Designing a nanobody against a bacterial Activator of Hsp90 ATPase 1 family protein

This site on a bacterial Activator of Hsp90 ATPase 1 family protein mixes aromatic rings with charged and polar groups, spread over helices, strands and loops. The chemical problem for a nanobody is to cover the nonpolar surface without stranding polar atoms away from water. All structures and binding effects described here came from prediction, and none from experiment.

Target sequence: MIIHQEALIDASPADVYEVLTDGQKFAAATGMPARLGDREGETFSIFDGRVEGRQVELVRGERIVQAWRFGAAHPSCWDAGVYSVVRFTLAAQEGGTRFVIDHTGVPAEWLEHISGGYPTFYQQPLERYFAALARS

Starting nanobody: EVQLQESGGGLVQAGGSLRLSCAASGSISRYFVMGWYRQAPGKQREVVAVILRGGTTKYVDSVKGRFTISRDNAKNTVYLQMNSLKPEDTAVYYCNVLRDWFPEDEEWGKGTLVTVSS

In silico complex, binder last:
Amino acid sequence: MIIHQEALIDASPADVYEVLTDGQKFAAATGMPARLGDREGETFSIFDGRVEGRQVELVRGERIVQAWRFGAAHPSCWDAGVYSVVRFTLAAQEGGTRFVIDHTGVPAEWLEHISGGYPTFYQQPLERYFAALARS
Amino acid sequence: EVQLQESGGGLVQAGGSLRLSCAASGSISRYFVMGWYRQAPGKQREVVAVILRGGTTKYVDSVKGRFTISRDNAKNTVYLQMNSLKPEDTAVYYCNVLRDWFPEDEEWGKGTLVTVSS
């Protein structure tokens, strides 16, 4: 079972990539503390520790692949060693970015819940972040 | 916005039982995850038991076989039956629901105190 979502973000693929791989920018966009970087193999902790994982594959401005889980600060964190895989794909489209989310390996009981949260926790924060920068 | 009220706590001897109730101000049938959590003095709030919309339950290891979570959607209530209580179960018990990916930090109520004496 796979989660697939798409959105158009009004910013370049390079700029979207930087928000998704820089902890300070990710925290500014989401409003939650984040430790996150742009090095393959590096662990991350985002949404104030509620999501944890590891950067698996990073292709600047094009693709981010993560091992991803509800982490220790989540009240219903996943059992040790249980991860899903998320791929963010970024492509230039109409002066912005086609932002594609493909999330596989999600435990079946979490699938609907996780799918429903992507607009709130990724799409809308990114849209607001770049809208605010355009006005400044 | 659903409001939640915990009840059923109290003082009980080790080996005893208590049943906690979590009454909701509105329908709980659409929430994916509801759960019971506890916080002992000086410790982090930890998950005790969760029940998913489909009826699947999960428990922290220390309570498996002793505690049972259940939900009654018609009464908008979630229960925690606690049997064979131990002094280590002493804590303030809270219920919560997962409305988005994460519980809202401001939604934790006062909880209900459970004290298990030796």
């Amino acid at each position: 079972m796979i989660i697939h979502q798409e959105a158009l973000i009004d910013a370049s693929p390079a700029d979207v990539y930087e928000v998704l791989t820089d902890g300070q920018k990710f925290a500014a966009a989401t409003g939650m503390p984040a430790r996150l970087g742009d090095r393959e193999g590096e662990t991350f902790s985002i949404f104030d520790g509620r999501v944890e994982g590891r950067q698996v594959e990073l292709v600047r401005g094009e693709r981010i692949v993560q091992a991803w889980r509800f982490g220790a600060a989540h009240p219903s964190c996943w059992d040790a060693g249980v991860y899903s895989v998320v791929r963010f794909t970024l492509a230039a489209q109409e002066g912005g970015t086609r932002f594609v989310i493909d999330h596989t390996g999600v435990p079946a009981e979490w699938l609907e819940h996780i799918s429903g949260g992507y607009p709130t926790f990724y799409q809308q924060p990114l849209e607001r972040y770049f809208a605010a920068l355009a006005r400044s | 916005e659903v409001q939640l009220q915990e009840s059923g706590g109290g003082l009980v001897q080790a080996g005893g039982s208590l049943r906690l109730s979590c009454a909701a101000s509105g329908s709980i049938s659409r929430y994916f995850v509801m759960g019971w959590y506890r916080q002992a003095p000086g410790k982090q709030r930890e998950v005790v038991a969760v029940i998913l919309r489909g009826g699947t339950t999960k428990y922290v290891d220390s309570v498996k076989g002793r505690f049972t979570i259940s939900r009654d959607n018609a009464k908008n209530t979630v229960y925690l039956q606690m049997n064979s209580l131990k002094p280590e179960d002493t804590a303030v018990y809270y219920c919560n629901v997962l409305r988005d990916w994460f519980p809202e930090d401001e939604e934790w109520g006062k909880g209900t105190l459970v004290t298990v004496s030796s």

Residues are numbered sequentially along each chain, without an antibody numbering scheme. Every swap was made in the nanobody, and each variant was compared with the baseline, the best design up to that point. The first baseline was the starting nanobody, which could not be placed confidently on the target.

1. L98Q+W101Y made two CDR3 positions more polar, replacing a leucine with an amide and an indole with a phenol. Neither original residue had contacts that could be assigned. The modelled interaction got weaker, and the swaps were dropped. The variant also lacked a reliable placement, so there was no structural explanation to offer.

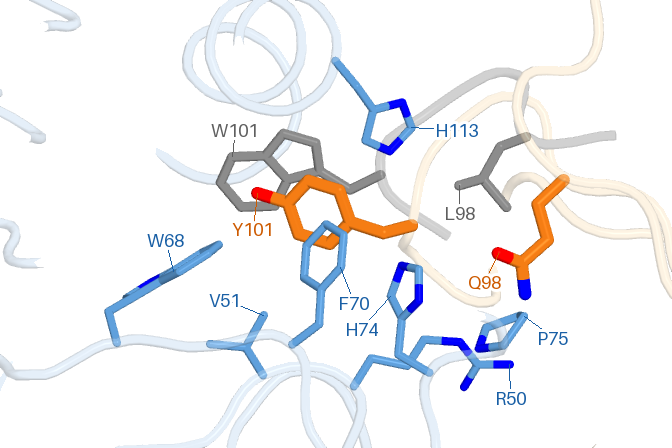
W101Y and L98Q near target Arg50, Trp68, Phe70, His74, Pro75 and His113, with old side chains in gray, new ones in orange and target residues in blue. The close-ups each come from a single predicted structure, whose polar contacts are dashed; the discussion ignores those that don't recur across predictions.

2. K58Y+D100S removed a positive charge from CDR2 and a negative one from CDR3, again at positions with no known partners. This pair weakened the modelled interaction, leaving the starting design as the baseline. The binding mode remained uncertain, and the loss could not be traced to either swap.

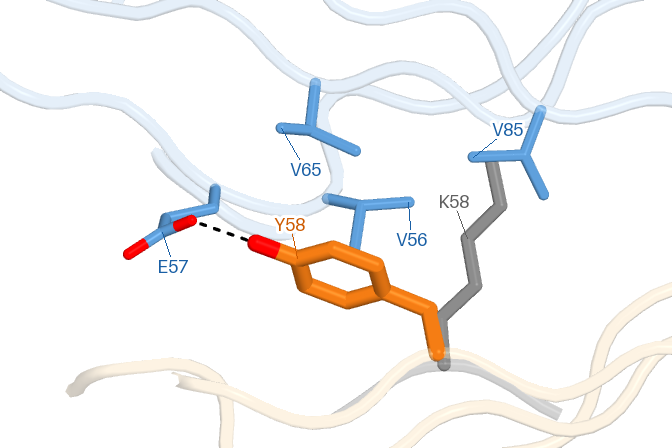
K58Y with target Val56, Glu57, Val65 and Val85, the old binder laid onto the new pose.

3. T56S+D100N took a methyl group off Thr56 in CDR2 and turned the Asp100 carboxylate into an amide; neither residue yet had a defined contact. The modelled interaction got stronger, and both swaps were carried forward. A credible complex now appeared, with Ser56 hydrogen-bonded to target Glu109. Asn100 made a backbone hydrogen bond to target His113, hydrogen-bonded to Thr120 and rested against Phe121. A neutral amide is plausibly easier to bury beside an aromatic ring than a carboxylate, though the two swaps were not separated.

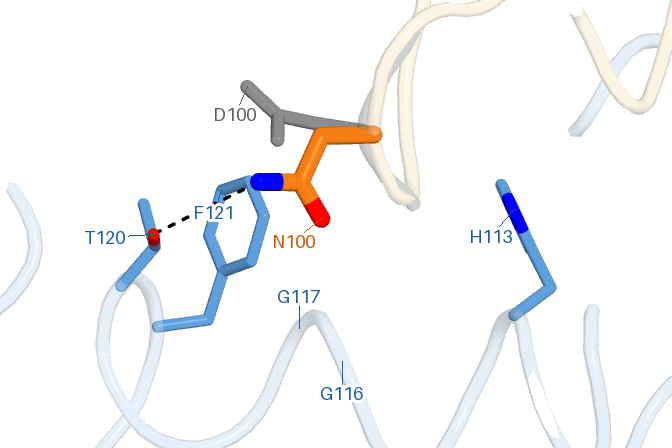
D100N with target His113, Gly116, Gly117, Thr120 and Phe121.

4. F32K+F102D put charges in place of two rings. Phe32 in CDR1 had lain against target Glu109, Trp110 and His113, while Phe102 in CDR3 sat among target Met32, Phe47, Arg50, Val51, Phe70, His74 and Phe121. The modelled interaction became much weaker, and the baseline stood. No dependable pose survived. Although target Glu109 and Arg50 offered opposite charges nearby, any pairing probably could not repay the lost ring contacts and the cost of shedding water.

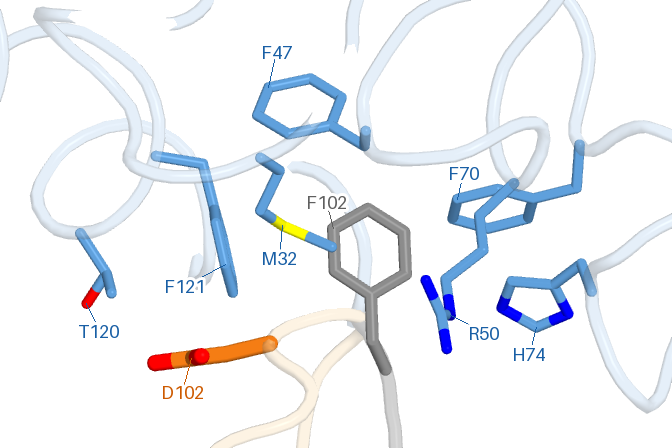
F102D with target Met32, Phe47, Arg50, Phe70, His74, Thr120 and Phe121, the variant laid onto the earlier design's pose.

5. Y31F+L52P removed the hydroxyl from CDR1 Tyr31, which had no consistent partner, and put proline in place of CDR2 Leu52, which touched target Glu109 and Trp110. With these swaps the modelled interaction grew stronger, giving a new baseline. Phe31 leaned on target Glu112 and made a backbone hydrogen bond to His113, whereas Pro52 reached only Glu109. Elsewhere, nanobody Val33, Tyr37 and Val50 gained contacts with target His113, Ser76 and Glu109, respectively. Nanobody Val47 and Val50 left target Pro75, and nanobody Arg53 lost its salt bridge to Glu112. The gain may have come from this broad resettling, and neither swap could claim it alone.

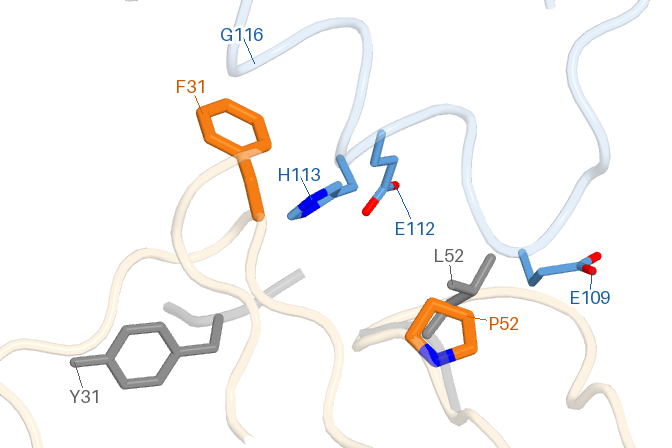
L52P and Y31F with target Glu109, Glu112, His113 and Gly116, the old binder laid onto the new pose.

6. W101Y+F102L shrank two neighbouring CDR3 side chains. Trp101 had been surrounded by target Phe47, Trp68, His113, Ile114, Gly117, Tyr118, Phe121 and Tyr122, with hydrogen bonds to the backbones of His113 and Ile114 and a backbone hydrogen bond to His74. Phe102 touched target Met32, Phe47, Arg50, Val51, His74 and Phe121. The result was a far weaker modelled interaction, and neither swap was kept. The nanobody could no longer be placed with confidence. These surroundings seemed to need the size and shape of the original rings, although either swap might have caused most of the loss.

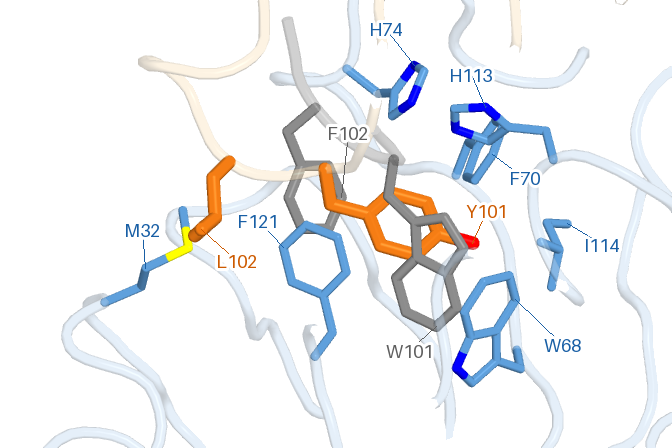
W101Y and F102L with target Met32, Trp68, Phe70, His74, His113, Ile114 and Phe121.

7. G54Y+F102H added a large ring at CDR2 Gly54, which made no lasting contact, and exchanged Phe102, in the same largely nonpolar pocket, for an imidazole. The modelled interaction weakened sharply, so the baseline was unchanged. The pose was again unresolved. Histidine is aromatic but smaller and more polar, and may have suited the pocket poorly; losing the glycine could also have strained CDR2.

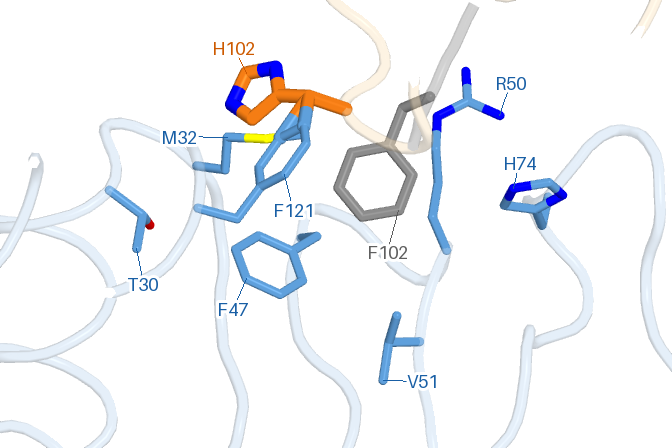
F102H with target Thr30, Met32, Phe47, Arg50, Val51, His74 and Phe121.

8. V50I+S56T added one carbon at each of two CDR2 positions. Nanobody Val50 had contacted target Glu109 and Trp110, and Ser56 only grazed Glu109. The modelled interaction came out weaker, and the pair was set aside. Both new residues kept the same partners, and nanobody Lys58 even gained a salt bridge to Glu109. The contacts did not explain the decline.

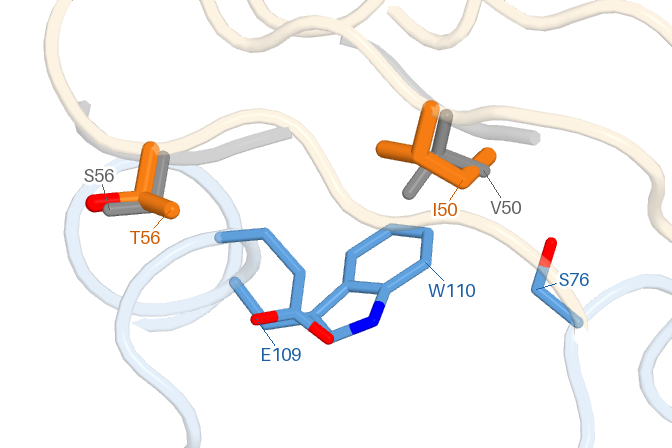
V50I and S56T with target Ser76, Glu109 and Trp110.

9. L98G+N100E removed one CDR3 side chain and made another longer and acidic. Leu98 had rested on target Trp110 and Asn100 on Phe121, each with a backbone hydrogen bond to His113. A much weaker modelled interaction followed, and the variant was discarded. It had no trustworthy pose. Glycine may have loosened the loop leading into Trp101, and glutamate may have been costly to bury beside target Phe121.

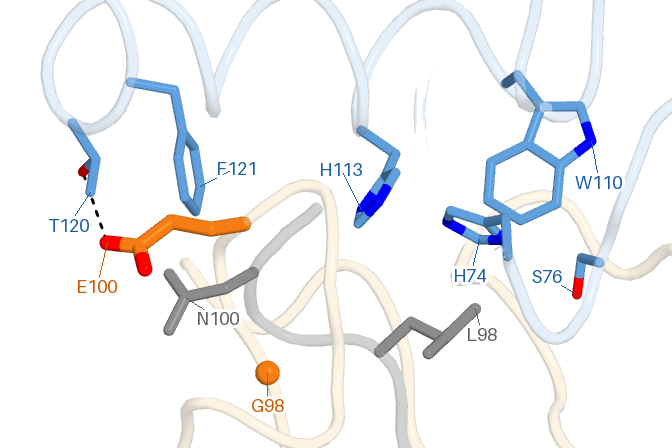
N100E and L98G with target His74, Ser76, Trp110, His113, Thr120 and Phe121.

10. F31Y+F102T restored the hydroxyl at position 31, where phenylalanine contacted target Glu112 and His113, and put a small polar residue in place of Phe102 beside target Met32, Phe47 and Phe121. The modelled interaction got far weaker, and the baseline held. No placement was convincing. Since Tyr31 had been compatible with a defined complex earlier, threonine's inability to fill the pocket was the likelier cause.

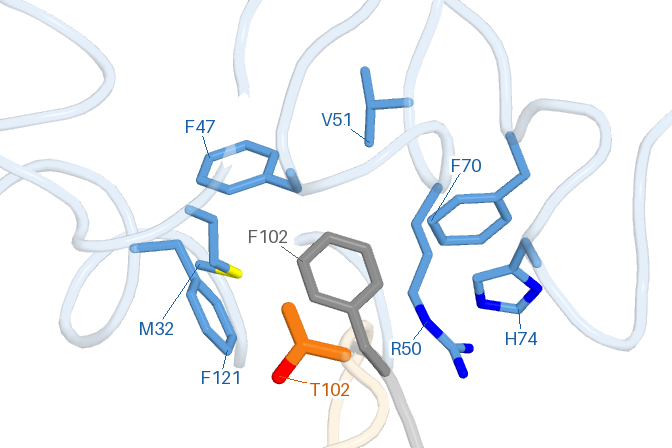
F102T with target Met32, Phe47, Arg50, Val51, Phe70, His74 and Phe121.

11. P52L+P103Q replaced two prolines: Pro52 in CDR2, which touched target Glu109, and Pro103 in CDR3, which lay against target Pro75. The modelled interaction became much stronger, and this variant took over as the baseline. The pose shifted. Leu52 and nanobody Phe32 both recovered contacts with target Glu109 and Trp110, and nanobody Val47 returned to Pro75, while nanobody Val33 and Tyr37 gave up contacts. Gln103 merely brushed target Phe121, so any benefit from it may have come from freeing the CDR3 backbone. Better coverage of Trp110 could also have helped, but the swaps were not tested apart.

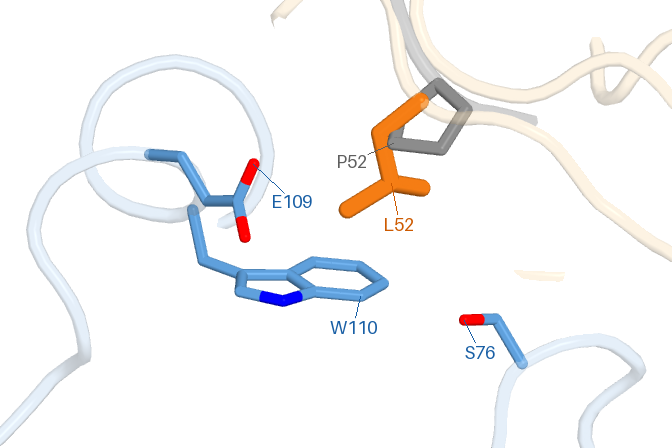
P52L with target Ser76, Glu109 and Trp110, the old binder laid onto the new pose.

12. K58N+N100I changed two polar residues. Lys58 had run along target Ser76 and Cys77, hydrogen-bonding to the Cys77 backbone and forming a salt bridge with Asp79. Asn100 had its backbone hydrogen bond to target His113 and its contact with Phe121. This combination made the modelled interaction much weaker and was not retained. Asn58 scarcely reached Ser76 and Cys77, being short and uncharged, and the salt bridge disappeared. Ile100 touched Thr120 and Phe121 but lacked the His113 bond. Nonpolar contact apparently did not make up for the lost polar links.

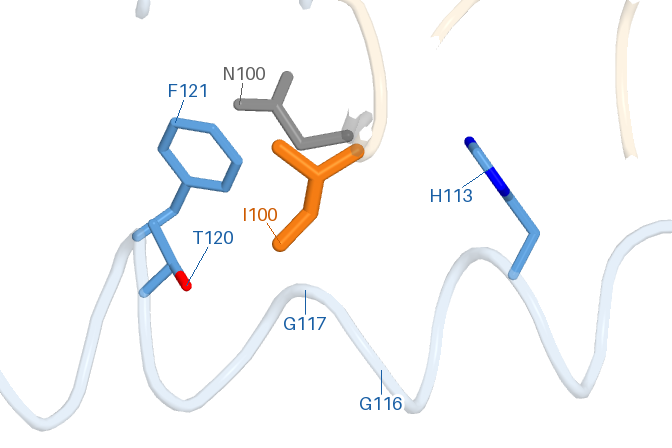
N100I with target His113, Gly116, Gly117, Thr120 and Phe121.

13. L98I+N100D made two changes that preserved size, at Leu98, now against target Pro75, and at Asn100, beside His113 and Phe121. The modelled interaction got weaker, and the baseline stayed. Both replacements kept their predecessors' contacts, including the backbone hydrogen bond, so these offered no explanation. A charge beside target Phe121 may have been unfavorable, consistent with variants 3 and 9, but isoleucine's branching could also have mattered.

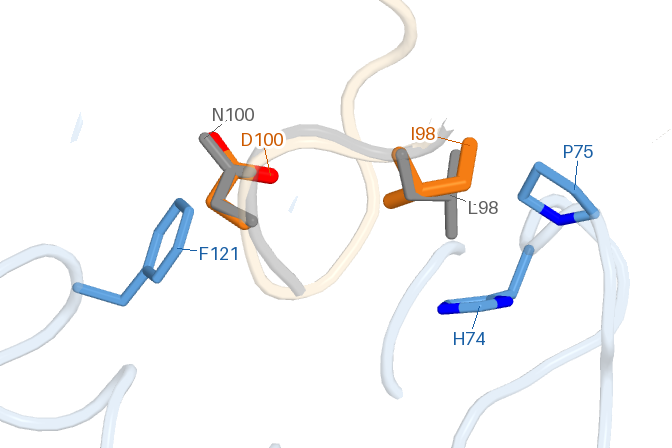
N100D and L98I with target His74, Pro75 and Phe121.

14. F32Y+N100V added a hydroxyl to nanobody Phe32, which covered target Glu109, Trp110 and His113, and put valine in place of Asn100 at His113 and Phe121. The modelled interaction was far weaker, and both swaps were dropped. Tyr32 gained a hydrogen bond to the Glu109 backbone but lost Trp110, while nanobody Trp101 picked up target Phe47. Val100 touched Gly117, Thr120 and Phe121 without bonding to His113. Isoleucine had lost the same bond, suggesting that branching next to the backbone disturbed the loop here.

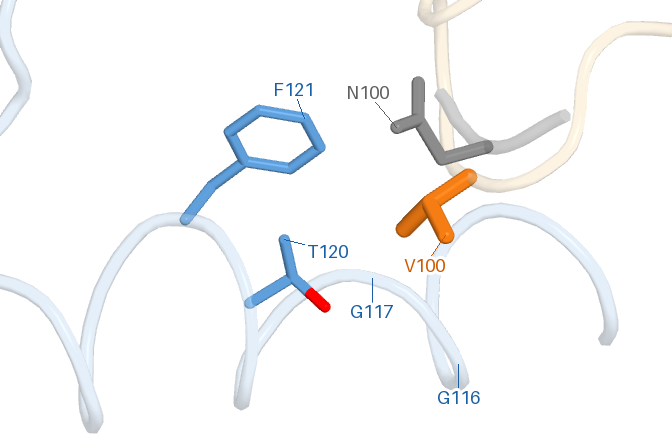
N100V with target Gly116, Gly117, Thr120 and Phe121.

15. F32S+L52Q introduced polar side chains at two nanobody positions that both contacted target Glu109 and Trp110, with Phe32 also reaching His113. The modelled interaction weakened greatly, leaving the baseline in place. Ser32 retained only His113, while Gln52 still touched Trp110 and hydrogen-bonded to target Ser76. Nanobody Trp101 gained target Phe47, but nanobody Val47 left Pro75, Ser56 lost its bond to Glu109, and Lys58 no longer lay against Cys77. Losing nonpolar cover over the helix probably unsettled these neighbouring contacts.

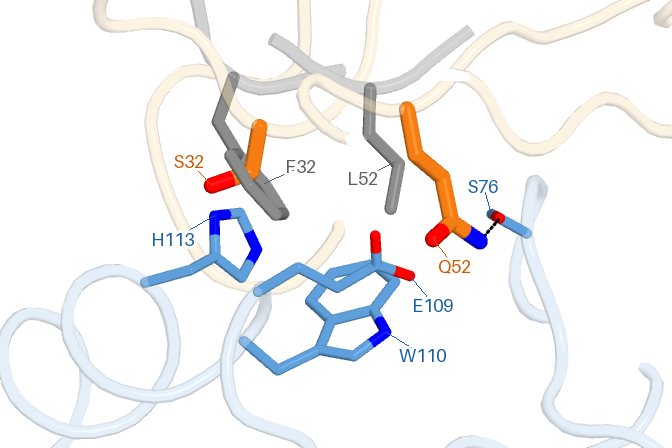
L52Q and F32S with target Ser76, Glu109, Trp110 and His113.

The best design overall was variant 11, which differed from the start by Y31F+T56S+D100N+P103Q. Its modelled interaction was much stronger than the starting nanobody's, and its interface was predicted with confidence.

Final nanobody: EVQLQESGGGLVQAGGSLRLSCAASGSISRFFVMGWYRQAPGKQREVVAVILRGGSTKYVDSVKGRFTISRDNAKNTVYLQMNSLKPEDTAVYYCNVLRNWFQEDEEWGKGTLVTVSS

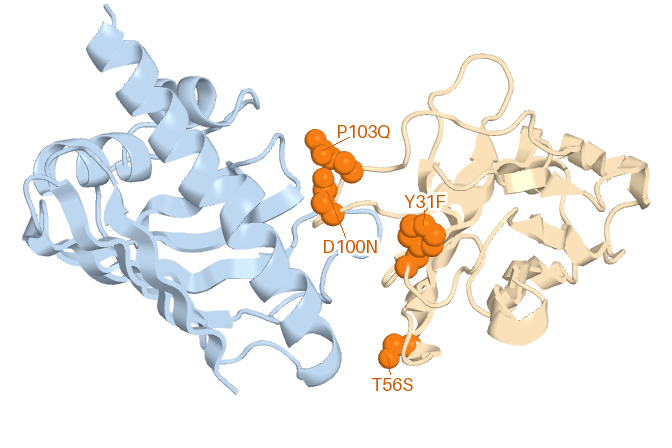
The final complex, with the target in pale blue, the nanobody in pale orange and side chains that differ from the start as orange spheres.

Because every variant carried two swaps, the preferences at single positions remain inferences. For this target, the predictions favored two large rings in CDR3: Trp101 among target Trp68, Phe70, His113, Ile114, Tyr118, Phe121 and Tyr122, and Phe102 against target Met32, Phe47, Arg50, His74 and Phe121. Beside them they favored a small neutral amide, Asn100, with its backbone bond to target His113. Nanobody Phe32 and Leu52 supplied nonpolar cover for target Glu109 and Trp110, as nanobody Val47, Val50 and Leu98 did for Pro75. The polar links were best served by a small hydroxyl, Ser56, at target Glu109 and a long cation, Lys58, at Cys77 and Asp79.

The predictions argued against smaller or more polar side chains at nanobody positions 101 and 102, acidic or beta-branched residues at 100, polar replacements at 32, and giving up the lysine at 58. An added hydrogen bond or salt bridge did not by itself bring stronger predicted binding.